Tuning a minibinder against a HicB-like antitoxin

The target was a HicB-like antitoxin domain-containing protein from Bacillota.

Target sequence: MRKLTYLAVFEPTETGYSVYFPDLPGCVSYGEDYEEAQKQAAEALGLHVYGMEKDGDEIPIPSKVPQVDPKTASGYLVSPVTVFPDLVRNELDNRAVKTNLTIPAWLKELAEAQGVNYSKVFQAALMDYLGISQTPRQKP

Starting minibinder: SRLERAARRQLALAERLDSRTWRLARGAVSVDGDGRPVRVPVVVPRSATPAAVRRVAELFIRSVLPRAR

A model of the two together, with the target as the first chain:
Amino acid sequence: MRKLTYLAVFEPTETGYSVYFPDLPGCVSYGEDYEEAQKQAAEALGLHVYGMEKDGDEIPIPSKVPQVDPKTASGYLVSPVTVFPDLVRNELDNRAVKTNLTIPAWLKELAEAQGVNYSKVFQAALMDYLGISQTPRQKP
Amino acid sequence: SRLERAARRQLALAERLDSRTWRLARGAVSVDGDGRPVRVPVVVPRSATPAAVRRVAELFIRSVLPRAR
């Protein structure tokens, strides 16, 4: 199982802590205290790495001594944050997601007259087309 | 641009996230202090306050567009 650890910079603000990852431009978060900021940073890191991999981007090698942005407020802290990209991918790829569809008006009227659950019908049809016969994951 | 690519990633992430936990917000941020406000999409916790959204948006831009010569 892949494990990645990046250094995060926790920058104090009047109302909490802003967090950024020097190695990962655009990976940012905020928390009203250290505990929340750490939790949010870990979740933001997981999401950011997931998005990079979905886009086909190379994941930067973690720096041992990250370049702290000169604009960072004094009193900042640097702390390691770890992500397991395969676990995040499993959680997000198996989560139900919104998909927008357009169908002819006559078909929509017939479906509504019968009380059709569009999401249920669509998922079943897509699984059948792809040759998949799998129930939704119940756990973890 | 770099900002456009980073913003597009935020939009794509929002489509895959659990809406009970996360939401897509748009923060208005002044680049360089006196420039026009730039509105950026950022994925934030559903409970995020307007102030938190603004702070995340400001840091997002700073992280993506560092000032350099």

All structures and binding outcomes here were computed predictions, not measurements.

The first design was R9E+W22R+V64T+P66H. The binder's Arg9 lay against target Gly51 and Met52 and formed salt bridges with Asp55 and Asp57. Its Trp22 rested on target Glu43 and Leu47, Val64 grazed Pro25 and Gly26, and Pro66 had no steady partner. The predicted effect on affinity was severely detrimental. No reliable pose emerged, so new contacts could not be read, though reversing a charge beside two aspartates was a plausible cause. The starting design remained the baseline.

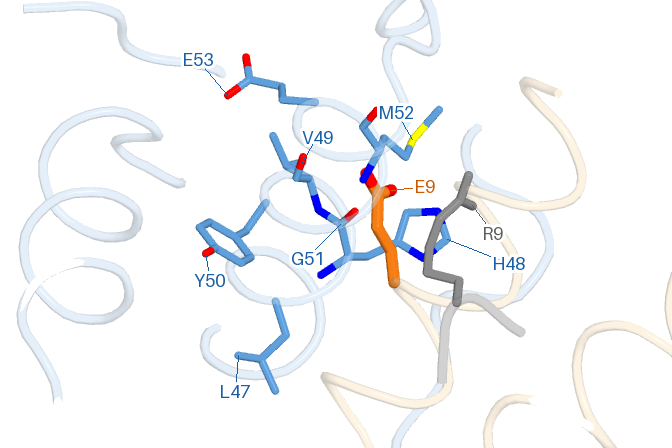
R9E, laid onto the earlier pose near target Leu47, Gly51 and Met52, with the old side chain gray, the new one orange and target residues blue. Each close-up shows one of several predicted models, with close polar atoms joined by dashes; the text goes by what most predictions agree on, which may be fewer bonds.

R9E+R26E+L59R repeated that reversal, changed the binder's noncontacting Arg26, and replaced Leu59, which sat against target Ser18, Val19, Tyr20 and Val28. These substitutions would probably compromise binding. The pose shifted: Glu9 hydrogen-bonded to target His48, and Arg59 paired with Glu11 and Asp69. Binder Arg16 lost target Tyr50 and Asp93, so the new contacts apparently did not repay the old.

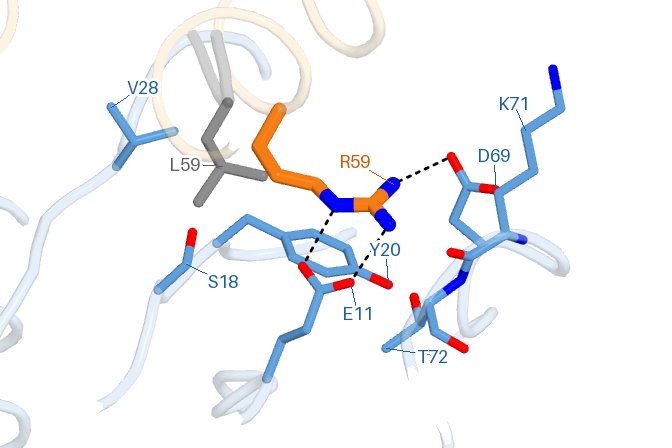
L59R among target Glu11, Tyr20, Val28 and Asp69.

In G27V+V31P+V43L+S63T, only the binder's Ser63 had a steady contact, a hydrogen bond to the backbone of target Gly26. Carrying these substitutions, the design was predicted to bind far more strongly, and it became the baseline. Thr63 kept the bond and also leaned on target Tyr20 and Pro25, while binder Val56 reached target Ser29. Threonine's extra methyl may have improved the fit, but the other substitutions, still out of contact, could have steadied the fold.

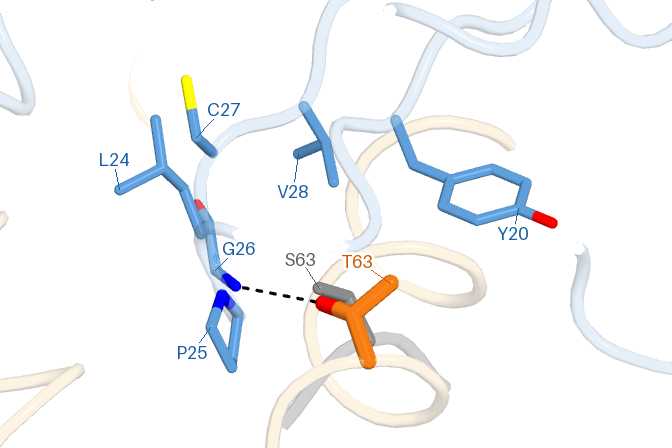
S63T beside target Tyr20, Pro25 and Gly26.

S19G changed a binder loop serine with no steady target contact. Binding-wise, the prediction was essentially unchanged. Gly19 was also out of contact, and although binder Trp22 gained a hydrogen bond to target Glu43, the substitution was not kept.

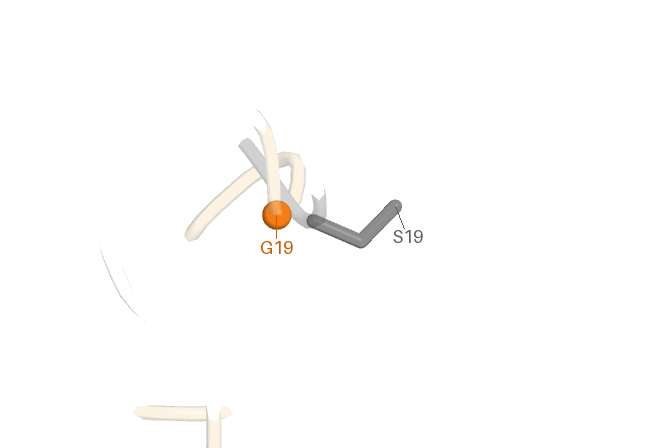
S19G, with no target residue close enough to draw.

W22S removed the binder's large ring from target Glu43 and Leu47. Checked in silico, it looked like a wash, and the baseline stood. Ser22 and neighboring Thr21 both hydrogen-bonded to target Glu43, so polar contacts may have offset the lost packing.

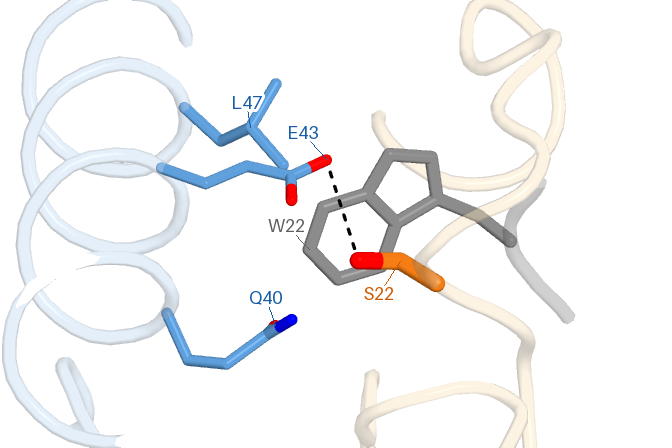
W22S near target Gln40, Glu43 and Leu47.

R69Q altered the binder's terminal arginine, which had no lasting partner. The calculation suggested much the same binding. Gln69 also stayed clear of the target, and was not adopted.

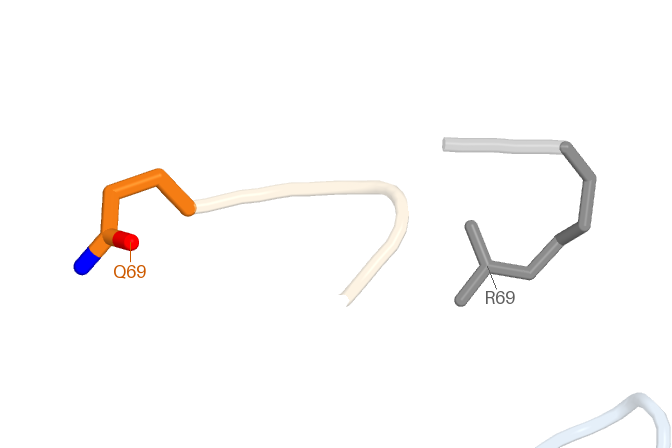
R69Q, with the old binder laid onto the new pose and no target residue close enough to draw.

Next came R2H+L59M+R62E. The binder's Arg2 brushed target Pro25, Leu59 occupied the Tyr20 and Val28 patch, and Arg62 formed salt bridges with Glu11 and Asp69 while lying along Lys71. The modelled effect on affinity was strongly detrimental. His2 lost contact and Met59 kept leucine's partners, but Glu62 retained only a glancing touch on target Lys71. Placing an acid near two target acids was the likeliest problem, though this design did not isolate it.

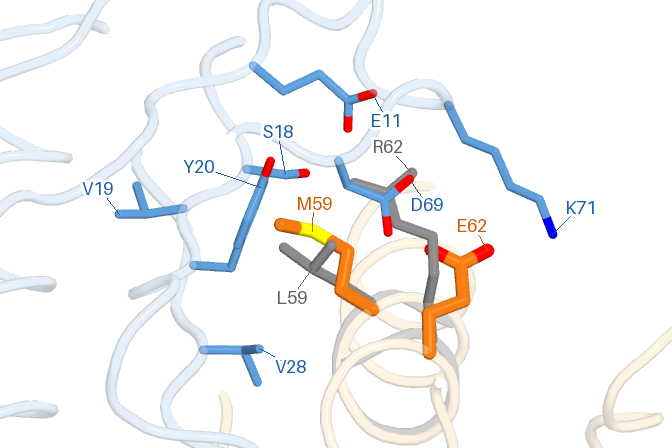
L59M and R62E near target Glu11, Tyr20, Val28, Asp69 and Lys71.

R62Y replaced that same salt-bridging binder arginine on its own. According to the model, this would probably weaken binding. Tyr62 settled against target Tyr20 and Asp69, but the salt bridges vanished, and binder Leu59 lost target Ser18 and Val19. Aromatic packing seemed a poor trade for positive charge here.

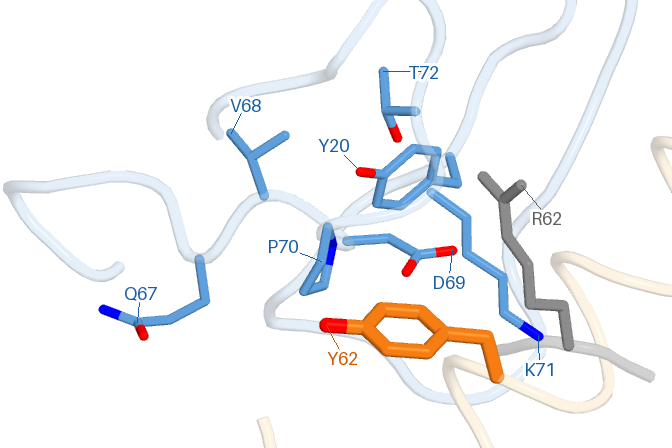
R62Y near target Tyr20, Asp69 and Lys71.

L59V shortened the binder leucine that covered target Ser18, Val19, Tyr20 and Val28. With it, the design was predicted to bind about as well as the baseline, which stayed. Val59 still reached target Tyr20 and Val28, suggesting that these were the patch's more important partners.

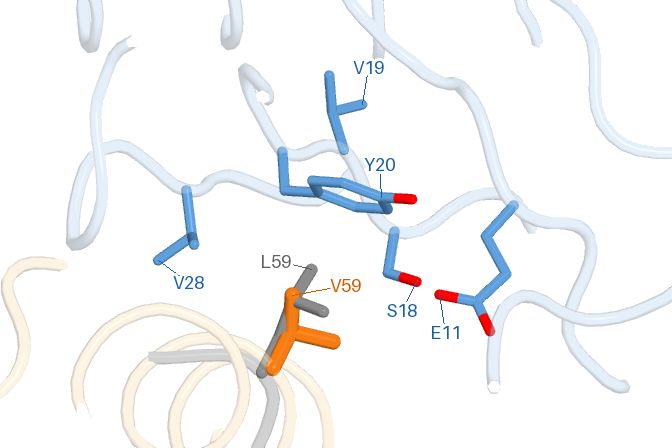
L59V facing target Ser18, Val19, Tyr20 and Val28.

I61V trimmed a residue in the binder's second helix that had no steady target contact. Predicted binding improved, making this the new baseline. Val61 made no contact either, and binder Arg16 lost a backbone hydrogen bond to target Arg95. The contacts did not explain the gain.

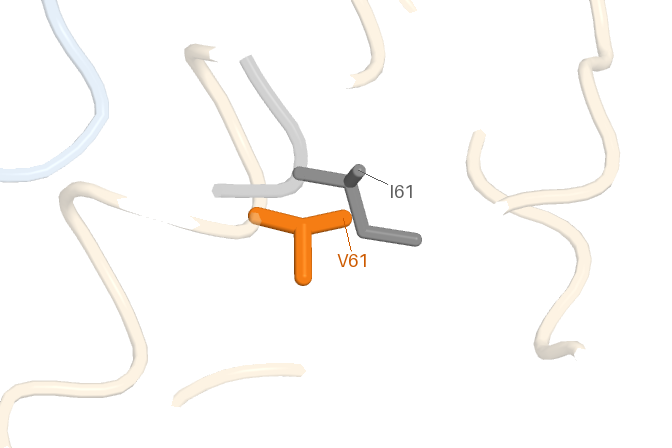
I61V, with no target residue close enough to draw.

L59K put a charge in place of the binder leucine on target Tyr20 and Val28. In silico, it came out roughly even and was set aside. Lys59 kept both partners, presumably through its hydrocarbon stem, and formed a salt bridge with target Glu11. Binder Arg62 lost its own bridge to Glu11, so the exchange may have cancelled out.

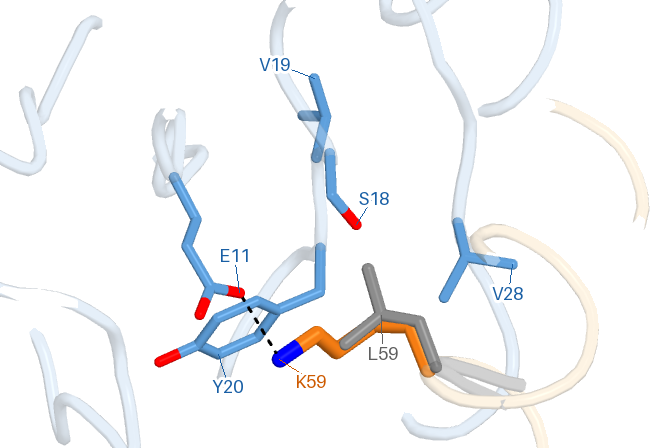
L59K near target Glu11, Tyr20 and Val28.

L13I+R16S+F60L touched both binder helices. Leu13 rested on target Leu47 and Tyr50, and Phe60 on Gly26 and Val28. Arg16 stacked against and hydrogen-bonded to target Tyr50, bonded to the Leu92 backbone and paired with Asp93. The calculation pointed to far poorer binding. Ile13 kept only target Leu47, Leu60 kept only Val28, and Ser16 merely skimmed Tyr50 and Lys54. Arginine's network was the most conspicuous loss, but any of the three could have contributed.

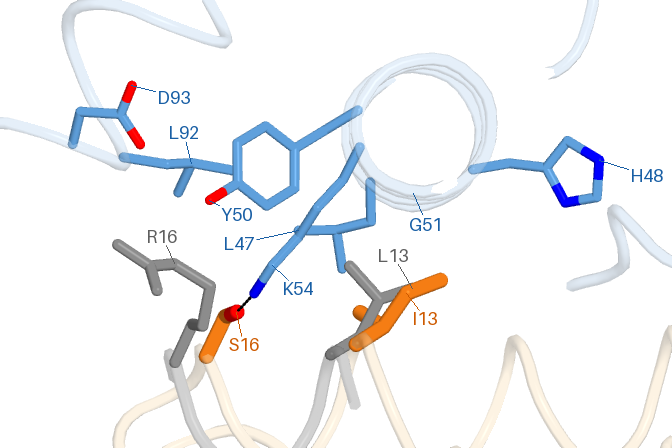
R16S and L13I near target Leu47, Tyr50, Leu92 and Asp93.

R9N alone replaced the binder arginine that lay over target Gly51 and Met52 and paired with Asp55 and Asp57. The expected effect on affinity was highly detrimental. Asn9 only brushed target Leu47, His48 and Gly51, and binder Arg16 lost its bonds to target Tyr50 and Asp93. Since even a neutral replacement was costly, arginine's reach and positive charge probably anchored this helix, consistent with both designs containing R9E.

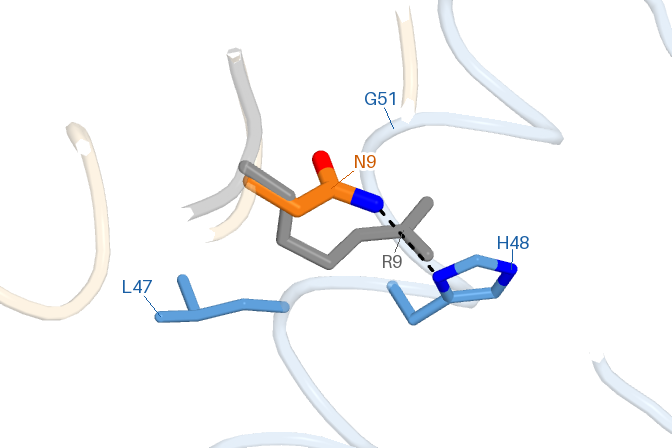
R9N near target Leu47, His48 and Gly51, with the old binder laid onto the new pose.

T49S changed a binder loop threonine that grazed target Glu32. It would probably leave binding untouched, and was not carried forward. Ser49 had no steady partner, suggesting that the original touch mattered little.

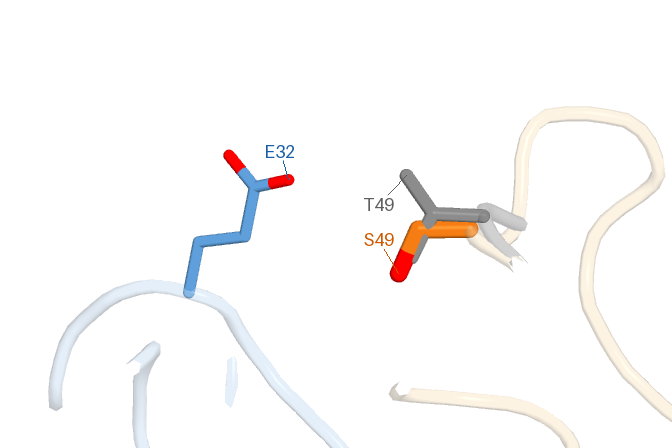
T49S near target Glu32.

A52Y+F60V+T63S reworked the binder's second helix. Ala52 sat on target Tyr30, Phe60 on Gly26 and Val28, and Thr63 on Tyr20 and Pro25, with its hydrogen bond to Gly26. This design was predicted to be a much weaker binder than the baseline. Tyr52 added a hydrogen bond to target Gln40, but Val60 hardly reached its partners and Ser63 kept only the Gly26 bond. Binder Leu59 also lost target Val19 and Tyr20. Smaller side chains may have loosened the helix, or the bulky tyrosine may have displaced it.

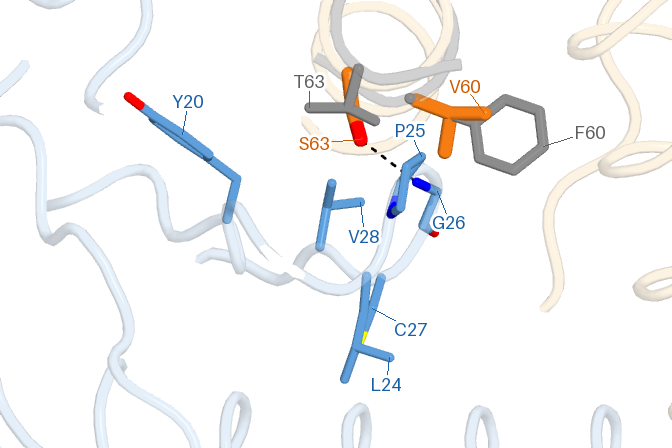
T63S and F60V near target Tyr20, Pro25, Gly26 and Val28.

A28E added an acid to the binder's first strand, where alanine had no steady partner. Modelled binding was about the same, and the baseline held. Glu28 likewise stayed off the target, which probably explained the indifference.

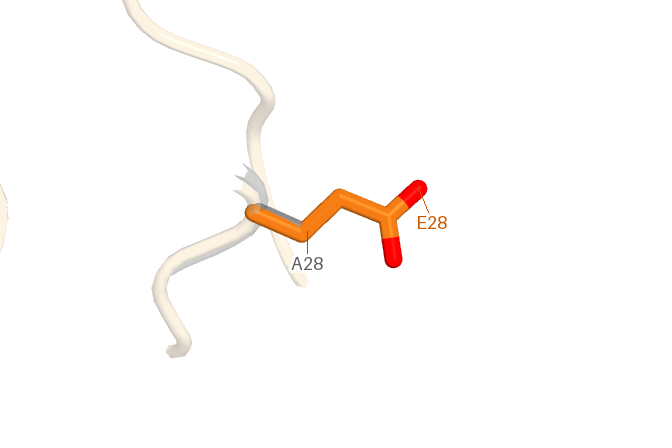
A28E, with no target residue close enough to draw.

S19G+R20K+W22S changed the binder's noncontacting Ser19 and Arg20, along with Trp22 on target Glu43 and Leu47. In silico, it looked like an upgrade, and it became the baseline. Lys20 lay against target Glu43 and formed a salt bridge with Glu91. Ser22 and Thr21 hydrogen-bonded to Glu43 through side chain and backbone, and Thr21 also bonded to target Gln40. S19G and W22S had each been neutral on an earlier baseline, so the gain may have come from lysine or from the combination.

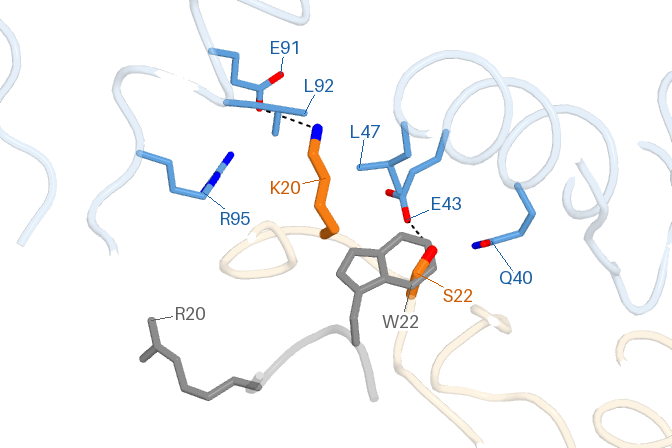
W22S and R20K near target Gln40, Glu43, Leu47 and Glu91.

G19T+K20R+S22W+T63Q revisited that loop and the second helix. The binder's Gly19 had no partner, Lys20 engaged target Glu43 and Glu91, Ser22 bonded to Glu43, and Thr63 touched Tyr20 and bonded to Gly26. The calculation suggested much poorer binding. Thr19 and Arg20 made no steady contact, Trp22 returned to target Glu43 and Leu47, and Thr21 lost its hydrogen bonds. Gln63 stayed on target Tyr20 but traded the Gly26 bond for one to Asp69. Disrupting both regions together probably explained the large drop.

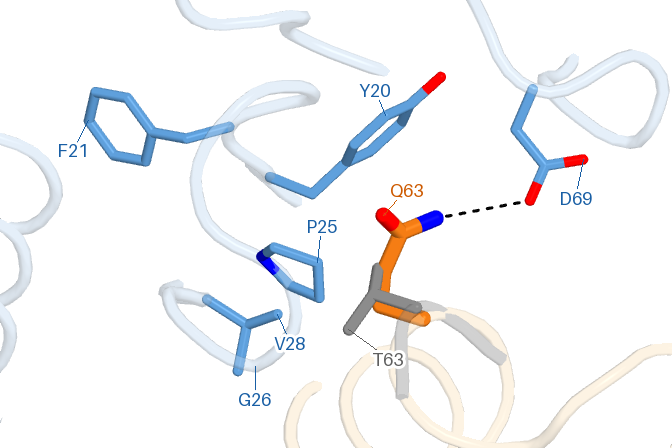
T63Q near target Tyr20, Gly26 and Asp69.

The best design therefore carried S19G+R20K+W22S+G27V+V31P+V43L+I61V+S63T. It had a confidently modelled interface and was predicted to bind far better than the starting design.

Final sequence: SRLERAARRQLALAERLDGKTSRLARVAVSPDGDGRPVRVPVLVPRSATPAAVRRVAELFVRTVLPRAR

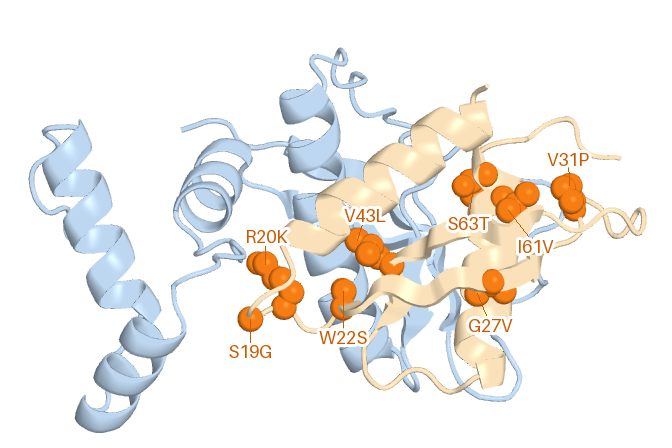
The final complex, with the target pale blue, the binder pale orange and side chains that differ from the start as orange spheres.

For this target, the predictions favored long, positive side chains facing its acidic patches. The clearest cases were binder Arg9 at target Asp55 and Asp57, and binder Arg62 at target Glu11 and Asp69. Binder Arg16, against target Tyr50 and Leu92, also looked worth keeping, though it was never changed alone.

On evidence from combined substitutions, the predictions also favored binder Leu13 on target Leu47, a large aromatic at binder position 60 over target Gly26 and Val28, and binder Thr63 bonded to the Gly26 backbone. Near target Gln40, Glu43 and Glu91, they preferred a polar binder segment of Lys20, Thr21 and Ser22, preceded by Gly19. Binder position 59 accepted leucine, valine or lysine, each reaching target Tyr20 and Val28, and valine at 61 helped without direct contact. The changes to avoid, by these predictions, were removing or reversing the charge at binder positions 9 and 62 and, less certainly, shrinking the side chains at 16 and 60 or giving up threonine at 63.